Researcher: The target is a polymerase beta nucleotidyltransferase domain-containing protein from Leptonema, possibly just one domain of it. The site spans exposed strands, neighbouring loops and helices rich in aromatic residues.

Target: MTEGKTFVPSPEQFQHLLPVLRSVWPVATELRGAVVFGSRAKFADQRRNADWDVGAIYAGEPPQLEVPENWDLFLWSEERWQAGFALQVEIAKHGVILFDPDGIIEERFAMIREKILPFWGGYLKRF

Starting binder: QSLYEIARLMYKDLKENPSHRPPGFDFNAPPIRIRAGEPATAESSEESIIESLLRVVKTVLGV

Structure prediction before any mutation:
């Protein structure tokens, strides 16, 4: 029975995912960053058959790869990530950074917390 | 009124009124999504955008 506690994930809990991503990532394509999100990042639910929701940011041409078993992989170009998209809001609130050497994920998270989430809070009052 | 219906109204409003969009937000471009055993997809559709907006609504409302 899973308790209804607030779950605060730590990067160490998910760091095993980065070597898996690297094992399928093509050598010719630069990996700019990676994040885990979805139910495993939001809750203490560690069901063995739950999928891993992983996002990965690439530079240049989109990679061709085979997705690891039990993964739901989201690929974004660096340009796409910098432009912003709706799913980033969930990722910023509940996601765990796996790889971010240039800070492009943390920078986007800060913008979302400081500007985008307040924007949506006000916008939703229209409905 | 369901959260899904709110997301559909958001979609229509944001599509018809670009000035209502948050700054720097590319509302229309989906990621490339890949699941094991399936070909990659990058199609933008009304339903995929509405699903994304539904996630925004749920995140803001804490559900």
């Amino acid at each position: 029975m899973t308790e209804g506690k607030t779950f605060v994930p730590s990067p160490e809990q998910f760091q095993h995912l980065l070597p898996v991503l690297r094992s399928v990532w093509p050598v010719a394509t630069e990996l700019r960053g990676a994040v885990v999100f979805g139910s495993r990042a939001k809750f203490a639910d560690q069901r063995r058959n739950a999928d891993w929701d992983v996002g990965a940011i690439y530079a240049g041409e989109p990679p061709q790869l085979e997705v690891p078993e039990n993964w739901d992989l989201f690929l974004w170009s660096e340009e796409r990530w910098q432009a912003g998209f709706a799913l980033q809001v969930e990722i910023a609130k509940h996601g765990v950074i796996l790889f971010d050497p240039d800070g492009i994920i943390e920078e986007r998270f800060a913008m979302i917390r400081e500007k985008i989430l307040p924007f949506w809070g006000g916008y939703l009052k229209r409905f | 009124q369901s959260l899904y219906e709110i997301a559909r109204l958001m979609y229509k409003d944001l599509k018809e009124n670009p000035s209502h969009r948050p700054p720097g937000f590319d509302f229309n471009a989906p990621p490339i999504r890949i699941r094991a055993g399936e070909p990659a997809t990058a199609e933008s559709s009304e339903e995929s955008i509405i699903e994304s907006l539904l996630r925004v609504v749920k995140t803001v409302l804490g559900v």

How does this minibinder sit there?

Modeller: Its first helix meets target Tyr123 and Phe127, and its second meets Ala86 through Lys93. Between them, a long loop crosses the surface and a short strand pairs with target Leu73 and Leu75. All structures and outcomes here are predicted by a model, with no binding measured.

Researcher: Take that as the reference. What about binder Asp13 to Leu, Ala29 to Ile and Pro30 to Glu?

Modeller: Predicted affinity decreases sharply. In the first helix, Leu13 cannot keep aspartate's hydrogen bond to target Tyr123 and rests against Phe127 instead. In the loop, position 29 loses its backbone bond to target Arg80. Either loss could contribute.

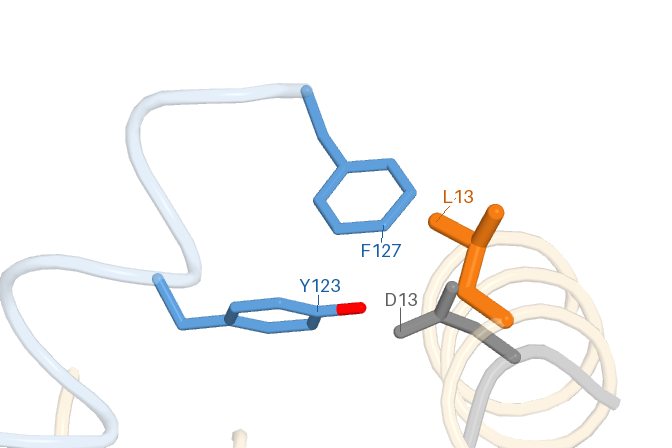
Asp13 to Leu near target Tyr123 and Phe127, with the old binder overlaid on the new pose, old side chain gray, new orange and target residues blue. The close-ups each come from a single predicted structure, whose polar contacts are dashed; the description keeps to bonds found in a majority of the models.

Researcher: Gly24 to Asp, Ala36 to Lys, Ala42 to Asp and Glu43 to Met, all in loops?

Modeller: This mutant outperforms in silico and becomes the reference. Positions that had little contact now engage the target: Asp24 forms a salt bridge with Arg108, Lys36 forms one with Glu69, and Met43 lies against Phe74. Asp42 finds no steady partner. Matching charges and added nonpolar contact plausibly share the credit.

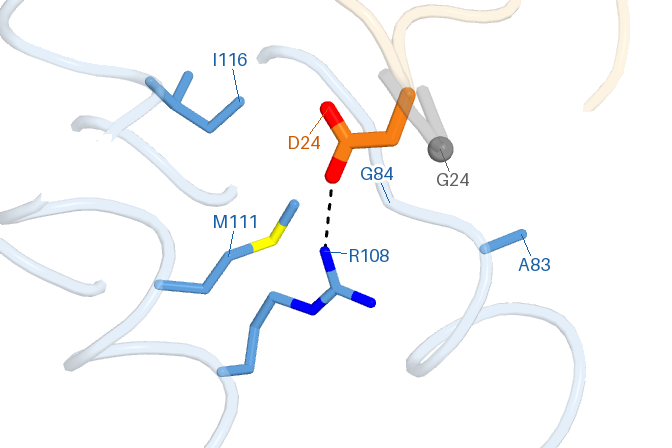
Gly24 to Asp near target Gly84, Arg108 and Ile116.

Researcher: Pro30 to Gly alone, just before the strand?

Modeller: Predicted affinity increases, so it is carried forward. Proline only grazes target Arg80, whereas Gly30 makes a backbone hydrogen bond to it. Glycine's flexibility probably lets the loop turn into place. Binder Asp24 also trades its salt bridge for a backbone bond to target Arg108.

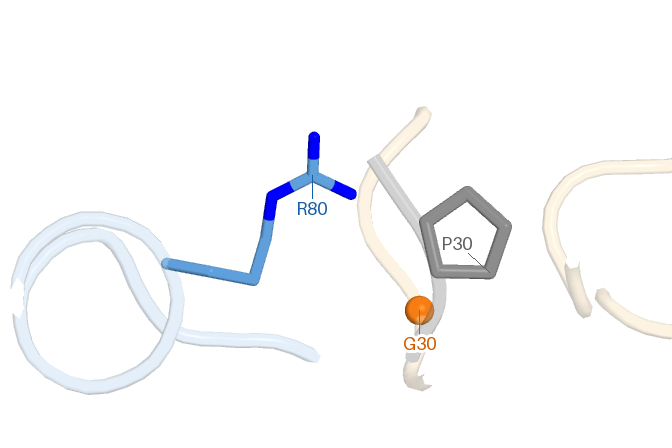
Pro30 to Gly beside target Arg80.

Researcher: Asp13 to Pro, Phe25 to Met and Lys36 to Phe?

Modeller: The mutant underperforms in silico. Pro13 gives up the hydrogen bond to target Tyr123 and a salt bridge to Arg126, and proline fits helices poorly. In the loops, Met25 loses target Trp120, and Phe36 touches Glu69 without pairing with its charge.

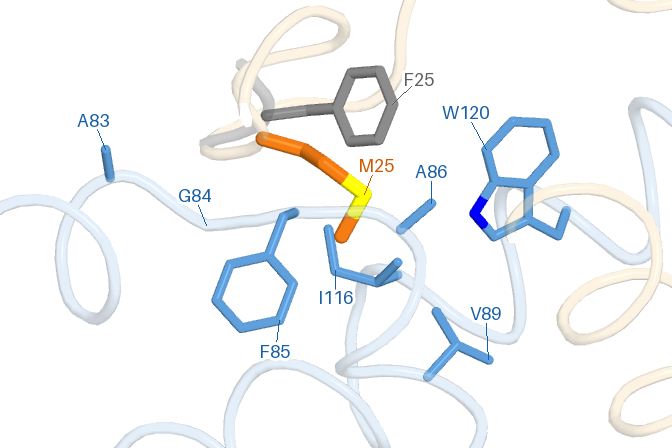
Phe25 to Met near target Phe85, Ala86 and Trp120.

Researcher: Ala29 to Trp, Ile34 to Ala and Met43 to Leu?

Modeller: Predicted affinity decreases. On the strand, Ala34 keeps the backbone bond to target Leu73 but is too short to reach Val67 and Leu75, a likely cost. Trp29 only skims target Arg80 despite its bulk, while Leu43 retains Phe74.

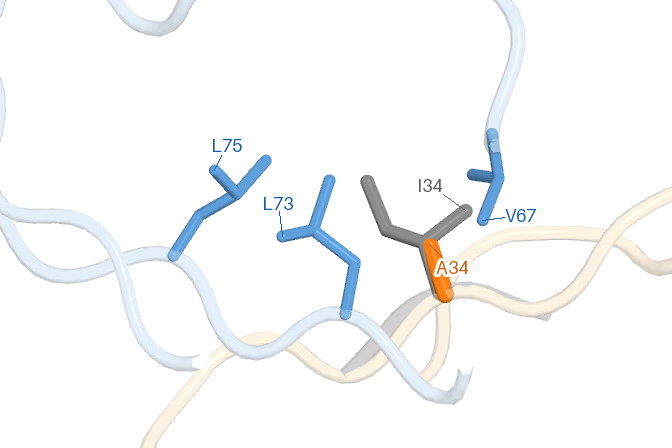
Ile34 to Ala near target Val67, Leu73 and Leu75.

Researcher: Ile34 to Thr and Arg35 to Phe, with Leu53 to His and Val60 to Ala in the second helix?

Modeller: It underperforms badly in silico, and the pose shifts. Thr34 loses the strand bond to target Leu73, Phe35 forfeits salt bridges to target Asp51 and Asp72, and Ala60 largely leaves Leu124. His53 gains target Trp120, but several anchors have gone at once.

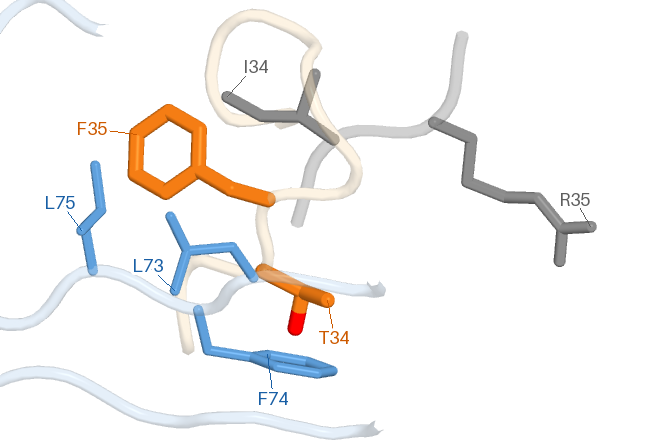
Ile34 to Thr and Arg35 to Phe near target Leu73, Phe74 and Leu75, with the old binder overlaid on the new pose.

Researcher: In the loops, Gly30 to Ala, Lys36 to Ala, Glu38 to Lys and Asp42 to Pro?

Modeller: Here predicted affinity decreases. Ala30 drops the backbone bond to target Arg80, and Ala36 exchanges the Glu69 salt bridge for a contact with Val67. Positions 38 and 42 have no steady partner before or after, so the lost polar links are the likelier cause.

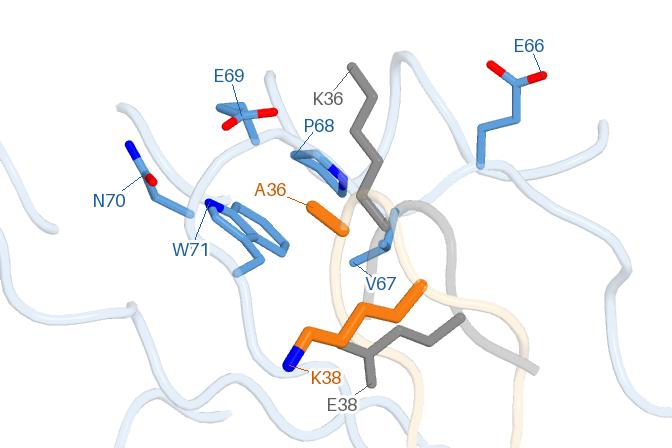
Lys36 to Ala and Glu38 to Lys near target Val67 and Glu69.

Researcher: Asp13 to Asn, plus Ile32 to Leu, Ile34 to Leu and Arg35 to Phe along and just past the strand?

Modeller: The decrease in predicted affinity is large. Neutral Asn13 still bonds to target Tyr123 but loses the Arg126 salt bridge, and Phe35 again loses both of its own. Leu32 and Leu34 each lose target Leu75, perhaps because isoleucine, branched near the backbone, suits strands better.

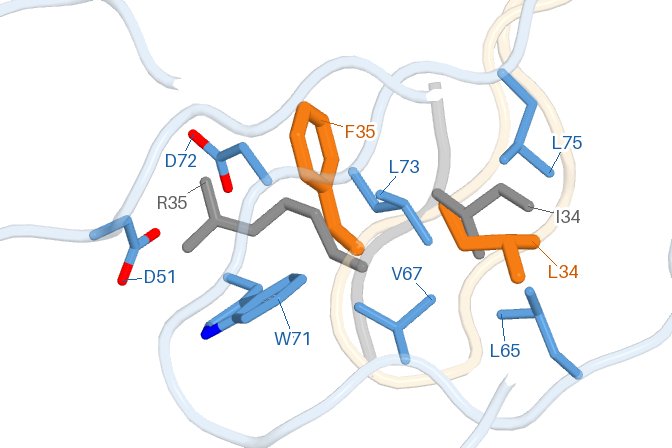
Ile34 to Leu and Arg35 to Phe near target Asp51, Val67, Asp72 and Leu75.

Researcher: Pro22 to Val, in the long loop?

Modeller: That one mutation underperforms by a wide margin in silico. Valine keeps proline's contacts with target Phe119 and Trp120 and adds Ile116, which binder Pro23 loses. Contacts hardly explain the drop; proline's rigid ring may hold the loop in shape.

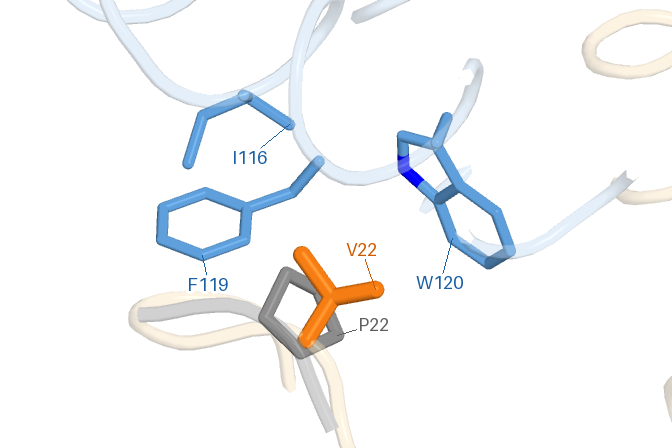
Pro22 to Val near target Ile116, Phe119 and Trp120.

Researcher: Arg55 to Trp, in the second helix?

Modeller: Predicted affinity decreases. Arginine lies along target Leu87 and forms a salt bridge with Glu90. Tryptophan merely touches Glu90, suggesting that this spot favors a long, positive side chain.

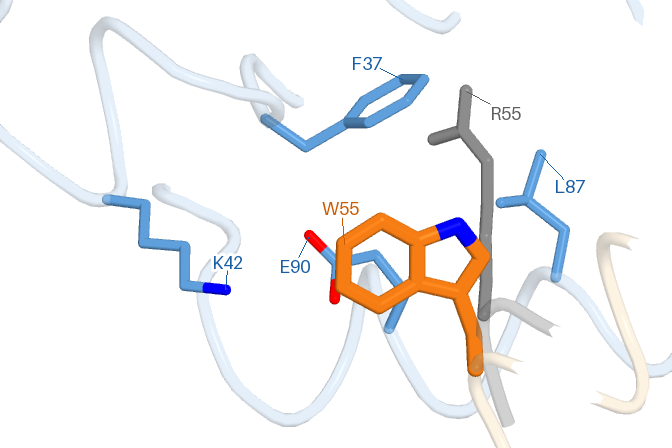
Arg55 to Trp near target Leu87 and Glu90.

Researcher: Asp26 to Ser and Glu38 to Lys in the loops, with Ser48 to Gly in the second helix?

Modeller: In silico it outperforms the reference and replaces it. The mutated sites explain little: Ser26 keeps the backbone bond to target Gly84, Lys38 has no steady partner, and Gly48 just brushes Phe85. The gain may be indirect, as binder Asp24 regains its Arg108 salt bridge and Ala29 bonds to target Trp76, although Arg35 loses its Asp72 bridge.

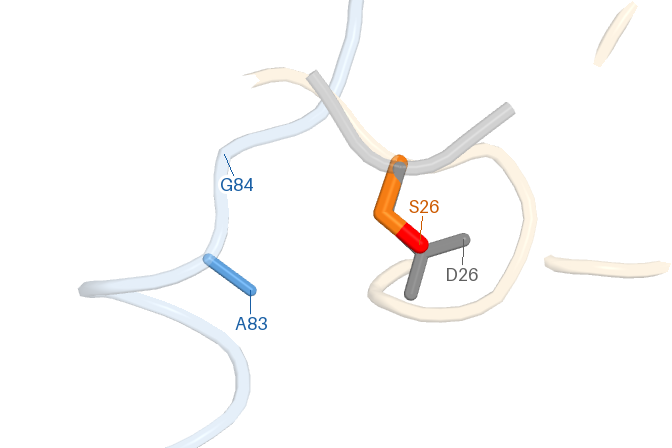
Asp26 to Ser beside target Ala83 and Gly84.

Researcher: Pro31 to Leu before the strand, with Thr59 to Arg and Val60 to Met in the second helix?

Modeller: Predicted affinity decreases steeply. Leu31 loses target Phe74 and Leu75, and the neighbouring backbone bonds to Trp76 and Arg80 disappear. Arg59 and Met60 both reach target Leu117, but the arginine brings positive charge close to Lys93, which probably repels it.

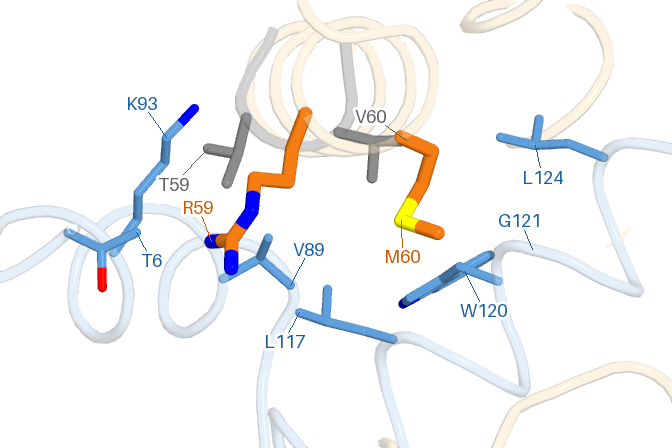
Thr59 to Arg and Val60 to Met near target Lys93, Leu117 and Trp120.

Researcher: Leu61 to Lys, late in that helix?

Modeller: Predicted affinity is essentially unchanged, and the reference stays. Neither residue contacts the target steadily, which may be why a charge is tolerated.

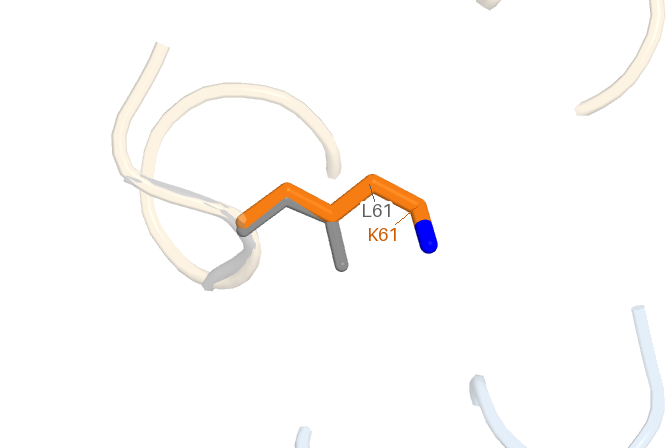
Leu61 to Lys, with no target residue close enough to draw.

Researcher: Leu9 to Glu in the first helix, with Gly30 to Ala, Lys36 to Ala and Asp42 to Leu?

Modeller: This mutant underperforms heavily in silico. Glu9 still meets target Phe127, but three polar links vanish: binder position 30's bond to Arg80, position 36's salt bridge to Glu69, and the bridge that Asp42 makes to Arg80 in the current reference.

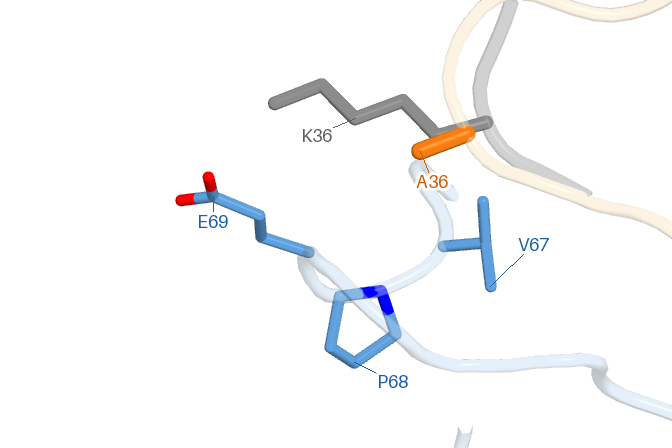
Lys36 to Ala near target Val67, Pro68 and Glu69.

Researcher: Asp13 to Met, Pro31 to Met and Thr59 to Asn?

Modeller: There is a large decrease in predicted affinity. Met13 loses the polar links to target Tyr123 and Arg126. Met31, like leucine there, loses Phe74 and Leu75, hinting that proline's compact ring fits best. Asn59 leaves target Val89, and its new bonds to Lys93 and His94 evidently cannot offset the losses.

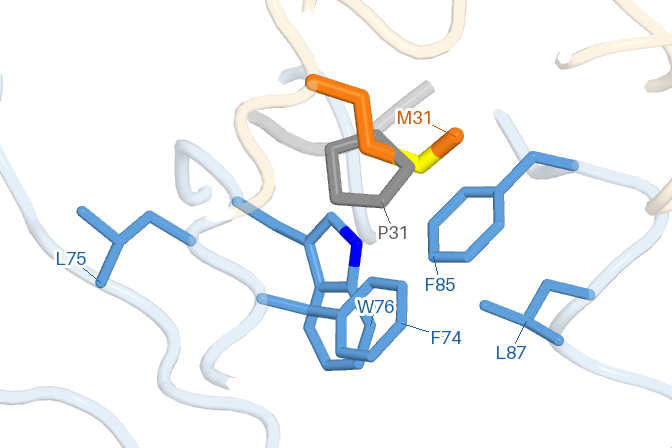
Pro31 to Met near target Phe74, Leu75, Trp76 and Phe85.

Researcher: Pro22 to Tyr?

Modeller: Predicted affinity decreases greatly. Tyrosine reaches target Met111, Lys115 and Ile116 but leaves Trp120, and binder Asp24 loses its Arg108 salt bridge. With valine also losing, the loop seems to depend on proline's shape.

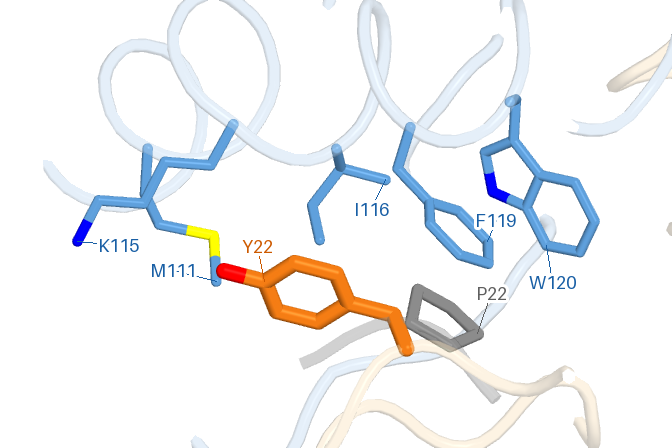
Pro22 to Tyr near target Met111, Lys115, Ile116, Phe119 and Trp120.

Researcher: Leu9 to Glu by itself?

Modeller: It performs about the same in silico and is not carried forward. Glutamate, like leucine, touches target Phe127, presumably through its carbon chain. The earlier loss with this mutation therefore probably comes from its companions at 30, 36 and 42.

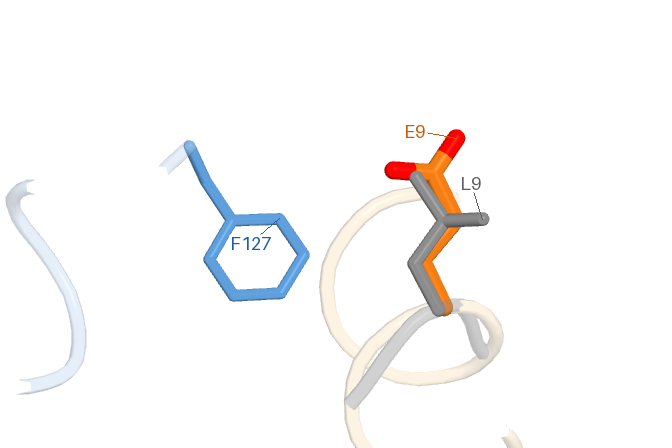
Leu9 to Glu beside target Phe127.

Researcher: Pro22 to Ile and Asp24 to Leu in the loop, with Arg33 to Gln on the strand?

Modeller: The mutant strongly underperforms in silico. Ile22 leaves target Phe119, Leu24 swaps the Arg108 salt bridge mainly for nonpolar contacts, and Gln33 has a hydrogen bond to Asp72 where arginine had a salt bridge. Losing proline may suffice, given the single mutants.

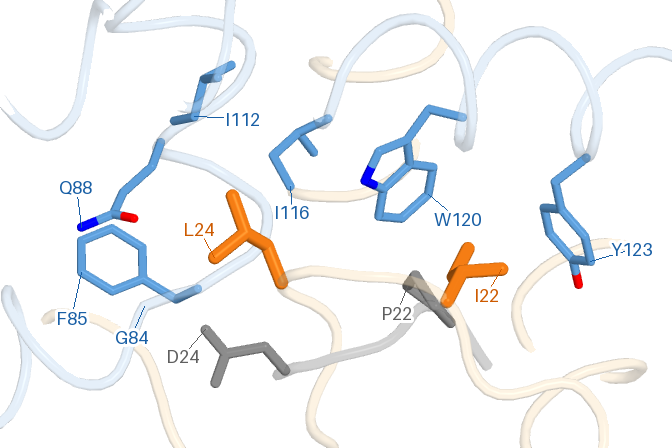
Asp24 to Leu and Pro22 to Ile near target Ile116, Trp120 and Tyr123, with the old binder overlaid on the new pose.

Researcher: Which design is best overall?

Modeller: The reference carrying Asp24, Ser26, Gly30, Lys36, Lys38, Asp42, Met43 and Gly48. It far outperforms the start in silico, with a confidently predicted interface.

Final binder: QSLYEIARLMYKDLKENPSHRPPDFSFNAGPIRIRKGKPATDMSSEEGIIESLLRVVKTVLGV

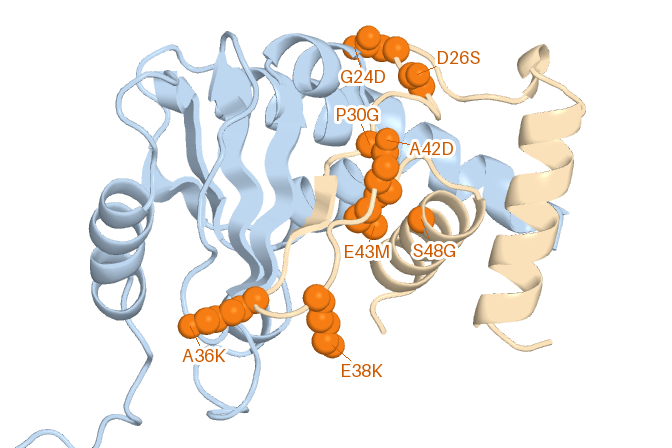
The final complex, target pale blue and binder pale orange, with side chains that differ from the start as orange spheres.

Researcher: What does this target want from a binder?

Modeller: The predictions favor nonpolar side chains at binder 10, 14, 56 and 60 around target Trp120, Tyr123 and Leu124, and at 25 and 43 against Phe85. They favor a paired strand with isoleucines at 32 and 34, and a loop shaped by Pro22, Gly30 and Pro31.

Around these contacts, they favor complementary charges: acids at binder 13, 24 and 42 facing target Arg126, Arg108 and Arg80, and bases at 33 and 35 near Asp72, at 36 near Glu69 and at 55 near Glu90. Single mutations support Pro22, Gly30 and Arg55; the other preferences rest on contacts or combined changes. Binder positions 9 and 61 tolerate the charges tried. The predictions argue against replacing Pro22, trading salt bridges for nonpolar bulk, disturbing the strand or placing a positive charge beside target Lys93.